Biochemist: The target is 4-hydroxybenzoyl-CoA thioesterase from Alphaproteobacteria: MGILNHYSVQVDWGDCDPAGIVFYPNFYRWMDRGFWLLFESRSLTLEALKRRFGVFGGPLVDTSATFVSPARMGDELTVTSCIDDWSRKSFRLRHEFTCKDKEIASGFETRVWGVKKADGAIRAGIIPDEVKALFS

The starting nanobody, numbered sequentially along its chain, is: DVQLQASGGGSVQAGGSLRLSCVASQNLSKFSTVGWYRQVPGSQRERVALIMAGHPTYAGSVEGRFTISRDNAKNSIYLQMNNLKPEDSAVYYCRARTRRAYWGQGTQVTVSS

In silico complex, binder last:
């Protein structure tokens, strides 16, 4: 059984477009936050990633979202995140957005294990088995 | 492409049970997220049950009465529906998802009082 993380977003009017529904790029902001909160739930803060693995982030290489129902000011969204696929140098997150059991949106992010090299470049590195184990 | 075939719908009296089945044409284990949705004419399709990272979740209206499961060896997704109510009447759709969602054709559940 894999690891899930949940967090809540209170939709504010500043999150909405002129039509009064959530401006869609905010879902991507919330997926990015979901990624970090999921890692932090396993004690993998950015600082810990740098210190323990020389990893300076999870650069995004692919993402998409599907929008099912609008979310509006005053809604409380629950963001549920997990890692749903591991490769040698990349991993994929699944994010689900709900409001009171109603599906609002869902999405994924494919990220690489971003190792900082001696020349300062961030490149995809091999993901240690111990990291994968923290999410299983 | 994967095809999903839903079955097991039918008519039942309130308080009864039904078991829905959904068979995938290809390896179901590649789908991290599977679920069941339902739709009443004139309404939006709503989530009934979802398995995500091995965790089942349920709509509040069905929690305690419905159980979702998957059997990757049989490429199948199931929904056990107990203590059915007239409000559960709908077309039920299975879904399997990775980057894209694949939907079954739907199976009608009708619960009479």
């Amino acid at each position: 059984m894999g690891i899930l993380n949940h967090y809540s977003v209170q939709v504010d009017w500043g999150d909405c477009d002129p039509a009064g529904i959530v401006f869609y790029p905010n879902f991507y902001r919330w997926m990015d936050r979901g990624f970090w909160l999921l890692f932090e739930s396993r004690s993998l803060t950015l600082e810990a990633l740098k210190r323990r693995f020389g990893v300076f982030g999870g650069p995004l290489v692919d993402t998409s979202a599907t929008f099912v129902s609008p979310a509006r000011m005053g809604d409380e969204l629950t963001v549920t995140s997990c890692i749903d696929d591991w490769s040698r140098k990349s991993f994929r997150l699944r994010h689900e957005f709900t409001c009171k059991d109603k599906e609002i949106a869902s999405g994924f992010e494919t990220r690489v294990w971003g190792v900082k090299k001696a020349d300062g470049a961030i490149r995809a590195g091999i993901i240690p088995d111990e990291v994968k184990a923290l999410f299983s | 492409d994967v095809q999903l075939q839903a079955s097991g719908g039918g008519s039942v009296q309130a308080g009864g049970s039904l078991r829905l089945s959904c068979v995938a044409s290809q390896n179901l284990s590649k789908f991290s997220t599977v679920g069941w949705y339902r739709q009443v004419p004139g309404s939006q399709r709503e989530r009934v049950a979802l398995i995500m990272a091995g965790h089942p979740t349920y709509a509040g209206s069905v929690e305690g009465r419905f159980t979702i499961s998957r059997d990757n060896a049989k490429n199948s997704i199931y929904l056990q529906m107990n203590n059915l109510k007239p409000e559960d009447s709908a077309v039920y759709y299975c879904r399997a998802r990775t980057r894209r969602a694949y939907w079954g054709q739907g199976t009608q559940v009708t619960v009479s009082s």

Structural biologist: All the structures and binding outcomes here are computed predictions, not measurements.

Biochemist: The first candidate combines T33S in CDR1 with H55N in CDR2. The binder's Thr33 grazes the target's Arg94 and Glu96, while His55 rests on Met1 and Leu4 and hydrogen-bonds to the Gly2 backbone. Is this a poorer binder than the starting design?

Structural biologist: Yes, it is predicted to be poorer, with no reliable placement on the target. Asparagine may cover the greasy Met1 and Leu4 less well, but either change could be responsible.

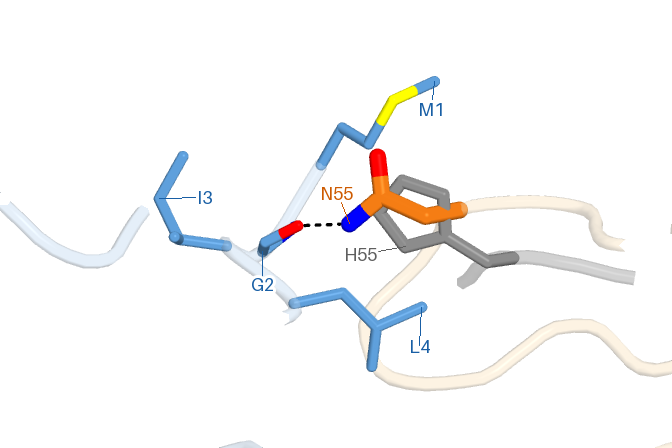
H55N beside target Met1, Gly2 and Leu4, with the old side chain gray, the new one orange and target residues blue. These views use one predicted model apiece and draw its polar contacts as dashes; the text goes by what most predictions agree on, which may be fewer bonds.

Biochemist: Next come R97M and T98E in CDR3. Arg97 hydrogen-bonds to the target's Ser106 and lies against the like-charged Arg94, to which Thr98 makes a backbone hydrogen bond. Tell me whether affinity is lost or gained.

Structural biologist: It gains predicted affinity, and this becomes the current lead. Met97 stays against Arg94 without the repulsion, and Glu98 keeps the backbone bond while adding a salt bridge to target Arg92. Elsewhere, binder Arg95 gains a bridge to Glu96, and Tyr37 loses its hydrogen bond to Glu103. Less positive charge probably suits these target arginines, though neither change can be credited alone.

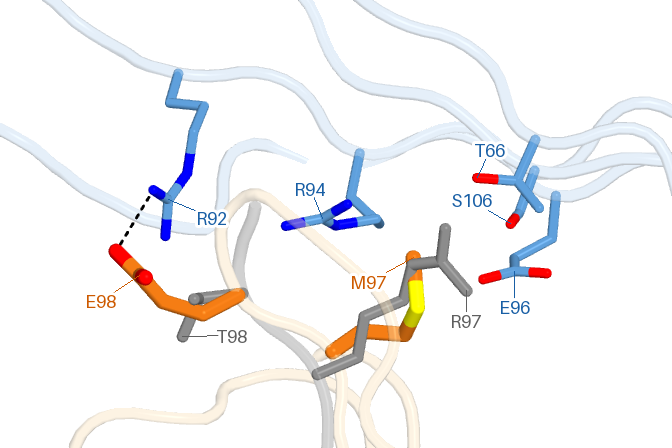
R97M and T98E with target Arg92, Arg94, Glu96 and Ser106.

Biochemist: In that lead, Thr33 still grazes target Arg94 and Glu96, and CDR3's Arg99 pairs with Asp62 and lies on Phe108. How does T33E with R99L look for binding?

Structural biologist: Very poor; predicted binding deteriorates sharply, and no dependable pose emerges. Leucine cannot bridge to Asp62, and Glu33 might be repelled by Glu96. Either could matter.

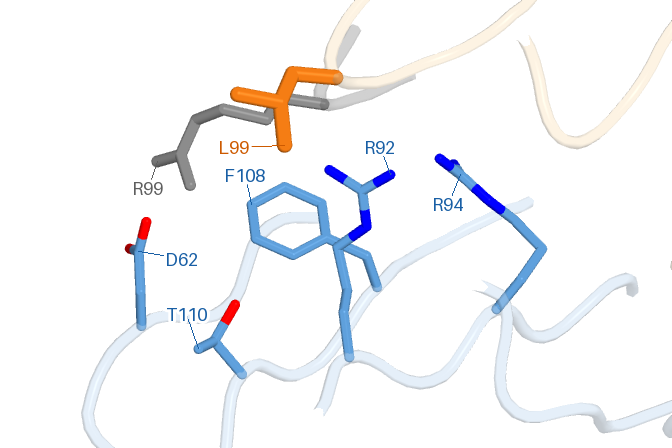
R99L near target Asp62, Arg92 and Phe108.

Biochemist: Now S32N with E98R. Ser32 in CDR1 sits against the target's Asp84 and hydrogen-bonds to it, and Glu98 holds Arg92 and Arg94. Is this a poorer binder than the current lead?

Structural biologist: Yes, far poorer in the prediction, with the binder's position uncertain. Reversing the charge beside those arginines probably turns attraction into repulsion, although Asn32 may contribute.

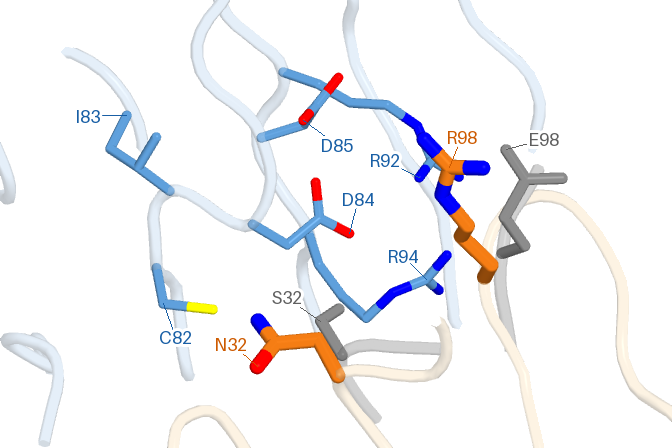
E98R and S32N with target Asp84, Arg92 and Arg94.

Biochemist: Ala53 in CDR2 makes a backbone-to-backbone hydrogen bond with target Gly2 and nestles against Gly2, Leu4 and Cys82. Does A53W lose or gain affinity?

Structural biologist: It loses a great deal of predicted affinity, and no convincing complex forms. With the backbones so close, there is probably no room for an indole ring.

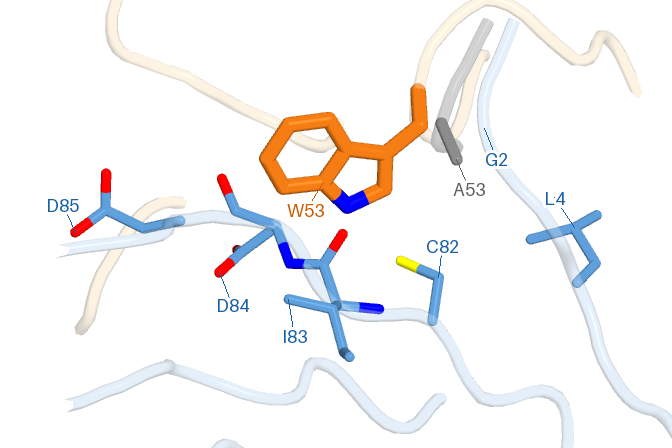
A53W laid onto the earlier design's pose, near target Gly2, Leu4 and Cys82.

Biochemist: How do S32R and R95N look together? Ser32 bonds to target Asp84, and Arg95 in CDR3 forms salt bridges with Glu96 and Glu103.

Structural biologist: Very poor; modelled binding falls steeply, leaving no trustworthy pose. Asparagine lacks the reach and charge to serve those glutamates. Arg32 could in principle pair with Asp84, so it either fits badly or cannot make up the loss.

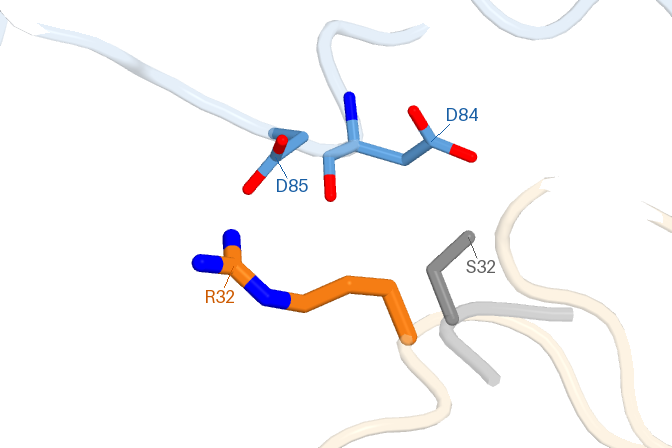
S32R beside target Asp84 and Asp85.

Biochemist: S32L alters that same Asp84 contact, and it comes with L50A in CDR2, where Leu50 leans on the target's Glu96. Is this a poorer binder?

Structural biologist: Yes, it is expected to be much poorer, and its docking is unresolved. Leu32 cannot offer a side-chain hydrogen bond, and Ala50 may leave a gap over Glu96. I cannot separate those effects.

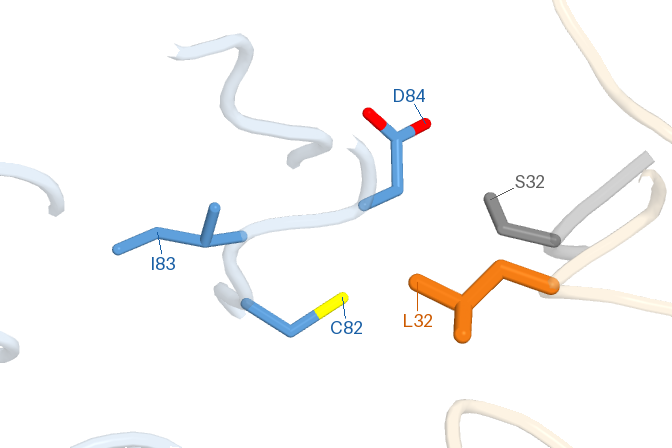
S32L with target Cys82, Ile83 and Asp84.

Biochemist: His55 still touches target Met1 and Leu4 and bonds to the Gly2 backbone. Tell me whether H55V loses or gains affinity.

Structural biologist: It gains a lot of predicted affinity and becomes the current lead. Val55 gives up the hydrogen bond but fits against Met1, Gly2 and Leu4, suggesting that this patch prefers a compact hydrophobic group. That would also fit the result with Asn55. The framework engages further: binder Gln44 meets Lys102, and Arg45 makes a backbone hydrogen bond and a salt bridge with Glu103. Meanwhile Met52 leaves target Ser81, and Ala53 eases off Gly2 while keeping its backbone bond.

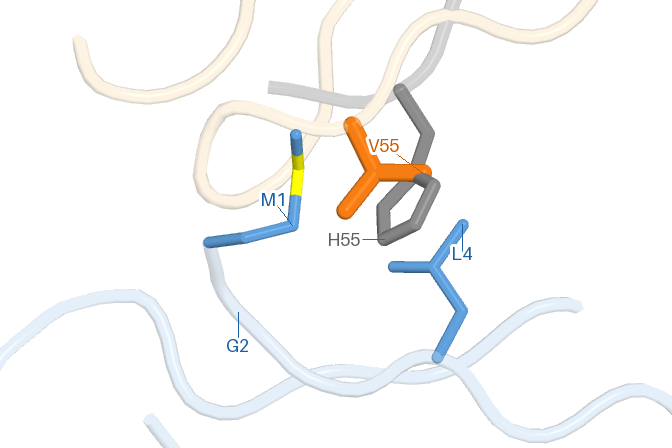
H55V with target Met1, Gly2 and Leu4.

Biochemist: Tyr58 in CDR2 has no persistent contact with the target. How does Y58N look?

Structural biologist: Poor; computed binding deteriorates. Asn58 makes no lasting contact either, yet the salt bridge from binder Arg45 to Glu103 disappears. Local contacts don't explain this, though the tyrosine may support the binder's own shape.

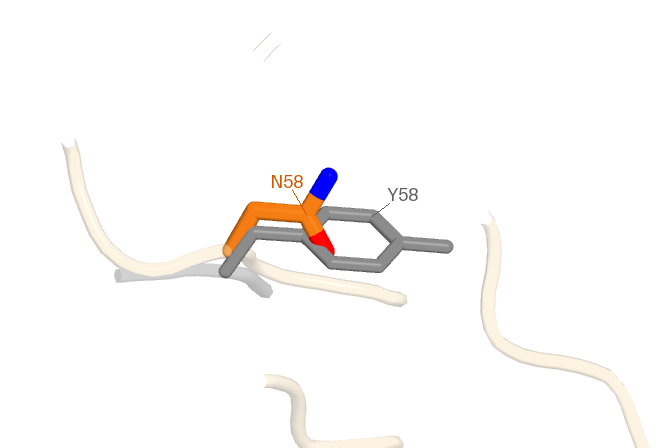
Y58N, with no target residue close enough to be drawn.

Biochemist: Also in CDR2, Gly54 skims the target's Met1, and Ala59 rests on Asp101. Is G54N with A59G a poorer binder than the current lead?

Structural biologist: No, it is predicted to be better, and both changes carry forward. Asn54 only skims Met1, and Gly59 now just brushes Asp101, so no new contact accounts for the gain. Perhaps the loop settles more comfortably, through either change.

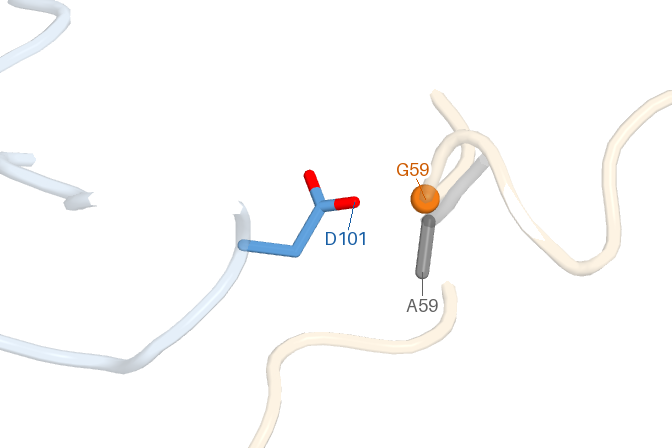
A59G beside target Asp101.

Biochemist: Then T33K with G59M. Thr33 lightly touches target Asp84, Arg94 and Glu96, and Gly59 brushes Asp101. Is affinity lost or gained?

Structural biologist: Predicted affinity drops sharply, with no credible pose. Lysine could be repelled by Arg94 despite the nearby acids, and methionine could crowd Asp101. Both put long side chains where space may be short.

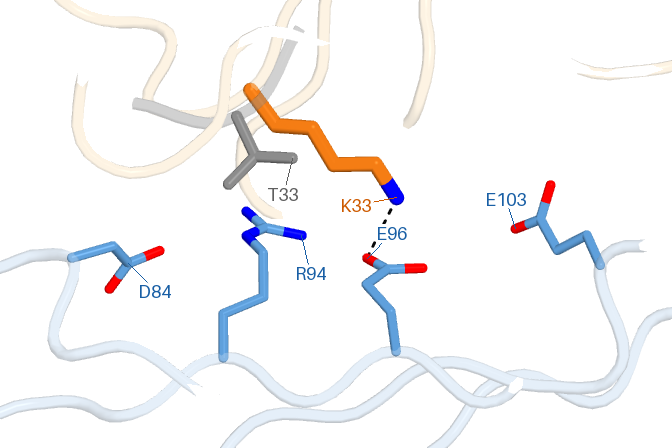
T33K among target Asp84, Arg94, Glu96 and Glu103.

Biochemist: How does G59N look alone, at that same light contact with Asp101?

Structural biologist: Poor; predicted binding weakens. Asn59 presses on Asp101, and binder Ala53 regains its packing on Gly2. However, the framework loses the Gln44 contact with Lys102 and the Arg45 salt bridge to Glu103, even as binder Glu46 escapes the like charge of Asp101. A larger residue at 59 may nudge the framework away, which would fit the alanine and methionine results too.

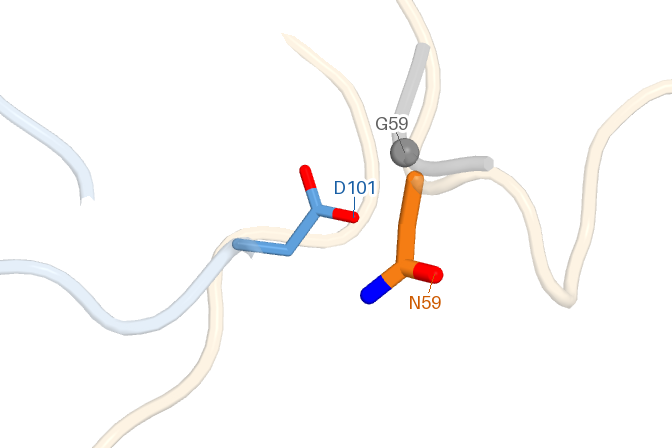
G59N beside target Asp101.

Biochemist: Met97 lies along the target's Arg94. Is the M97E variant a poorer binder?

Structural biologist: Yes, poorer by prediction. Glu97 keeps the contact and forms a salt bridge with Arg94, but it also approaches the negative Glu96. The original Arg97 had the opposite conflict, with Arg94. I infer that a neutral side chain suits this spot between opposite charges.

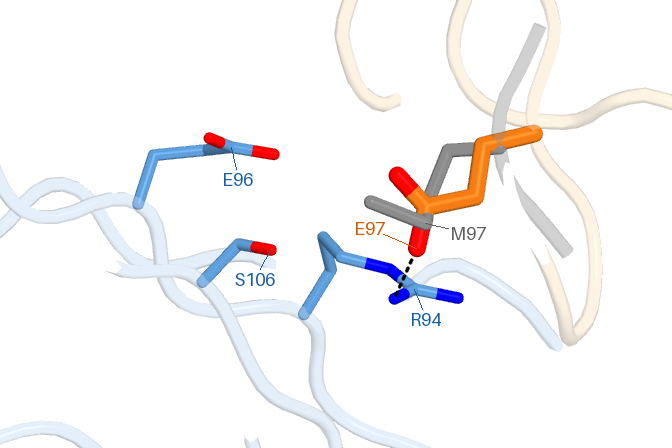
M97E with target Arg94, Glu96 and Ser106.

Biochemist: Back at Ser32 and its hydrogen bond to target Asp84, tell me whether S32H loses or gains affinity.

Structural biologist: Neither; predicted affinity is about the same, and the current lead keeps serine. His32 still lies against Asp84 and hydrogen-bonds to its backbone, apparently a fair exchange. So this position can accept a larger residue, and the earlier losses involving it may owe much to the accompanying changes.

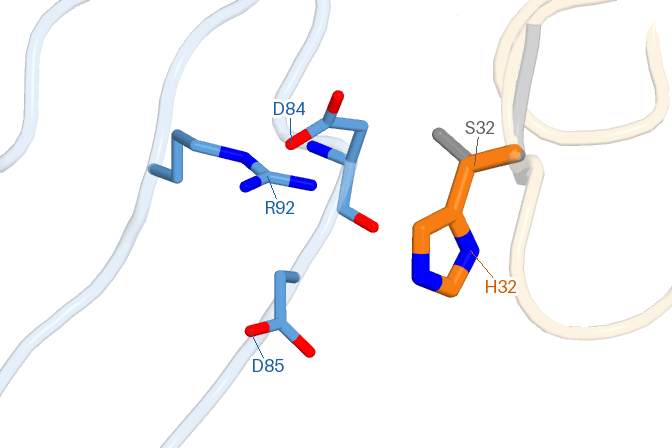
S32H near target Asp84, Asp85 and Arg92.

Biochemist: How does S32Y with A53Y look? Ser32 holds target Asp84, while Ala53 bonds to the Gly2 backbone and sits against Cys82.

Structural biologist: Very poor; modelled binding falls a long way, and the binder finds no clear seat. Given the tryptophan result, crowding at 53 is the likelier cause, though Tyr32 may add to it.

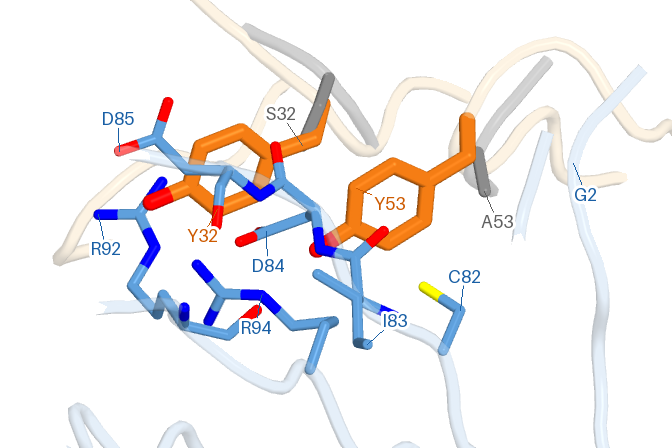
A53Y and S32Y laid onto the earlier design's pose, near target Gly2, Cys82 and Asp84.

Biochemist: Which design is best overall?

Structural biologist: The one carrying G54N, H55V, A59G, R97M and T98E. It is predicted to bind far better than the start, with a confidently modelled interface. Its sequence is: DVQLQASGGGSVQAGGSLRLSCVASQNLSKFSTVGWYRQVPGSQRERVALIMANVPTYGGSVEGRFTISRDNAKNSIYLQMNNLKPEDSAVYYCRAMERRAYWGQGTQVTVSS

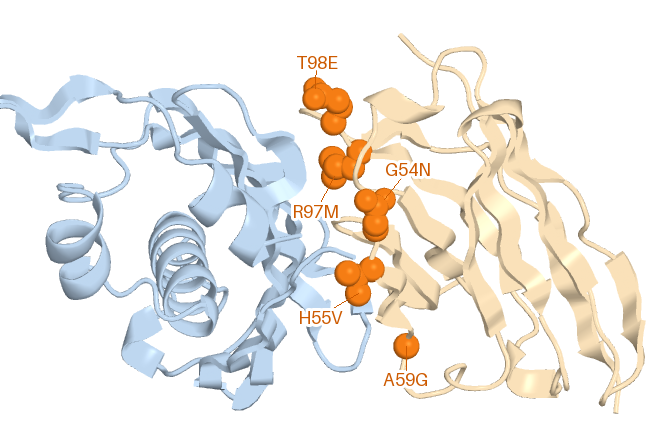
The whole final complex, with the target pale blue, the binder pale orange and side chains that differ from the start as orange spheres.

Biochemist: What does this target want from a binder?

Structural biologist: The predictions favor a close, largely nonpolar fit from CDR2: compact Val55 on the target's Met1 and Leu4, small Ala53 against Cys82 and bonded to the Gly2 backbone, Met52 across Thr80, Cys82, Arg94 and Glu96, and Leu50 on Glu96. In CDR1, serine or histidine at 32 can hydrogen-bond to Asp84.

In CDR3, they favor charges matched site by site: Arg95 for the target's Glu96 and Glu103, neutral Met97 along Arg94, Glu98 for Arg92, and Arg99 for Asp62 beside Phe108. The framework contributes too, with Arg45 pairing with Glu103 and Arg47 with Asp101, while glycine at 59 appears to leave it room.

They disfavor large rings at 53, bigger side chains at 59, a charge at 97 and asparagine in place of Tyr58. Replacing Thr33, removing the charge at 95 or 99, or reversing it at 98 also looks risky, though that evidence comes only from paired changes.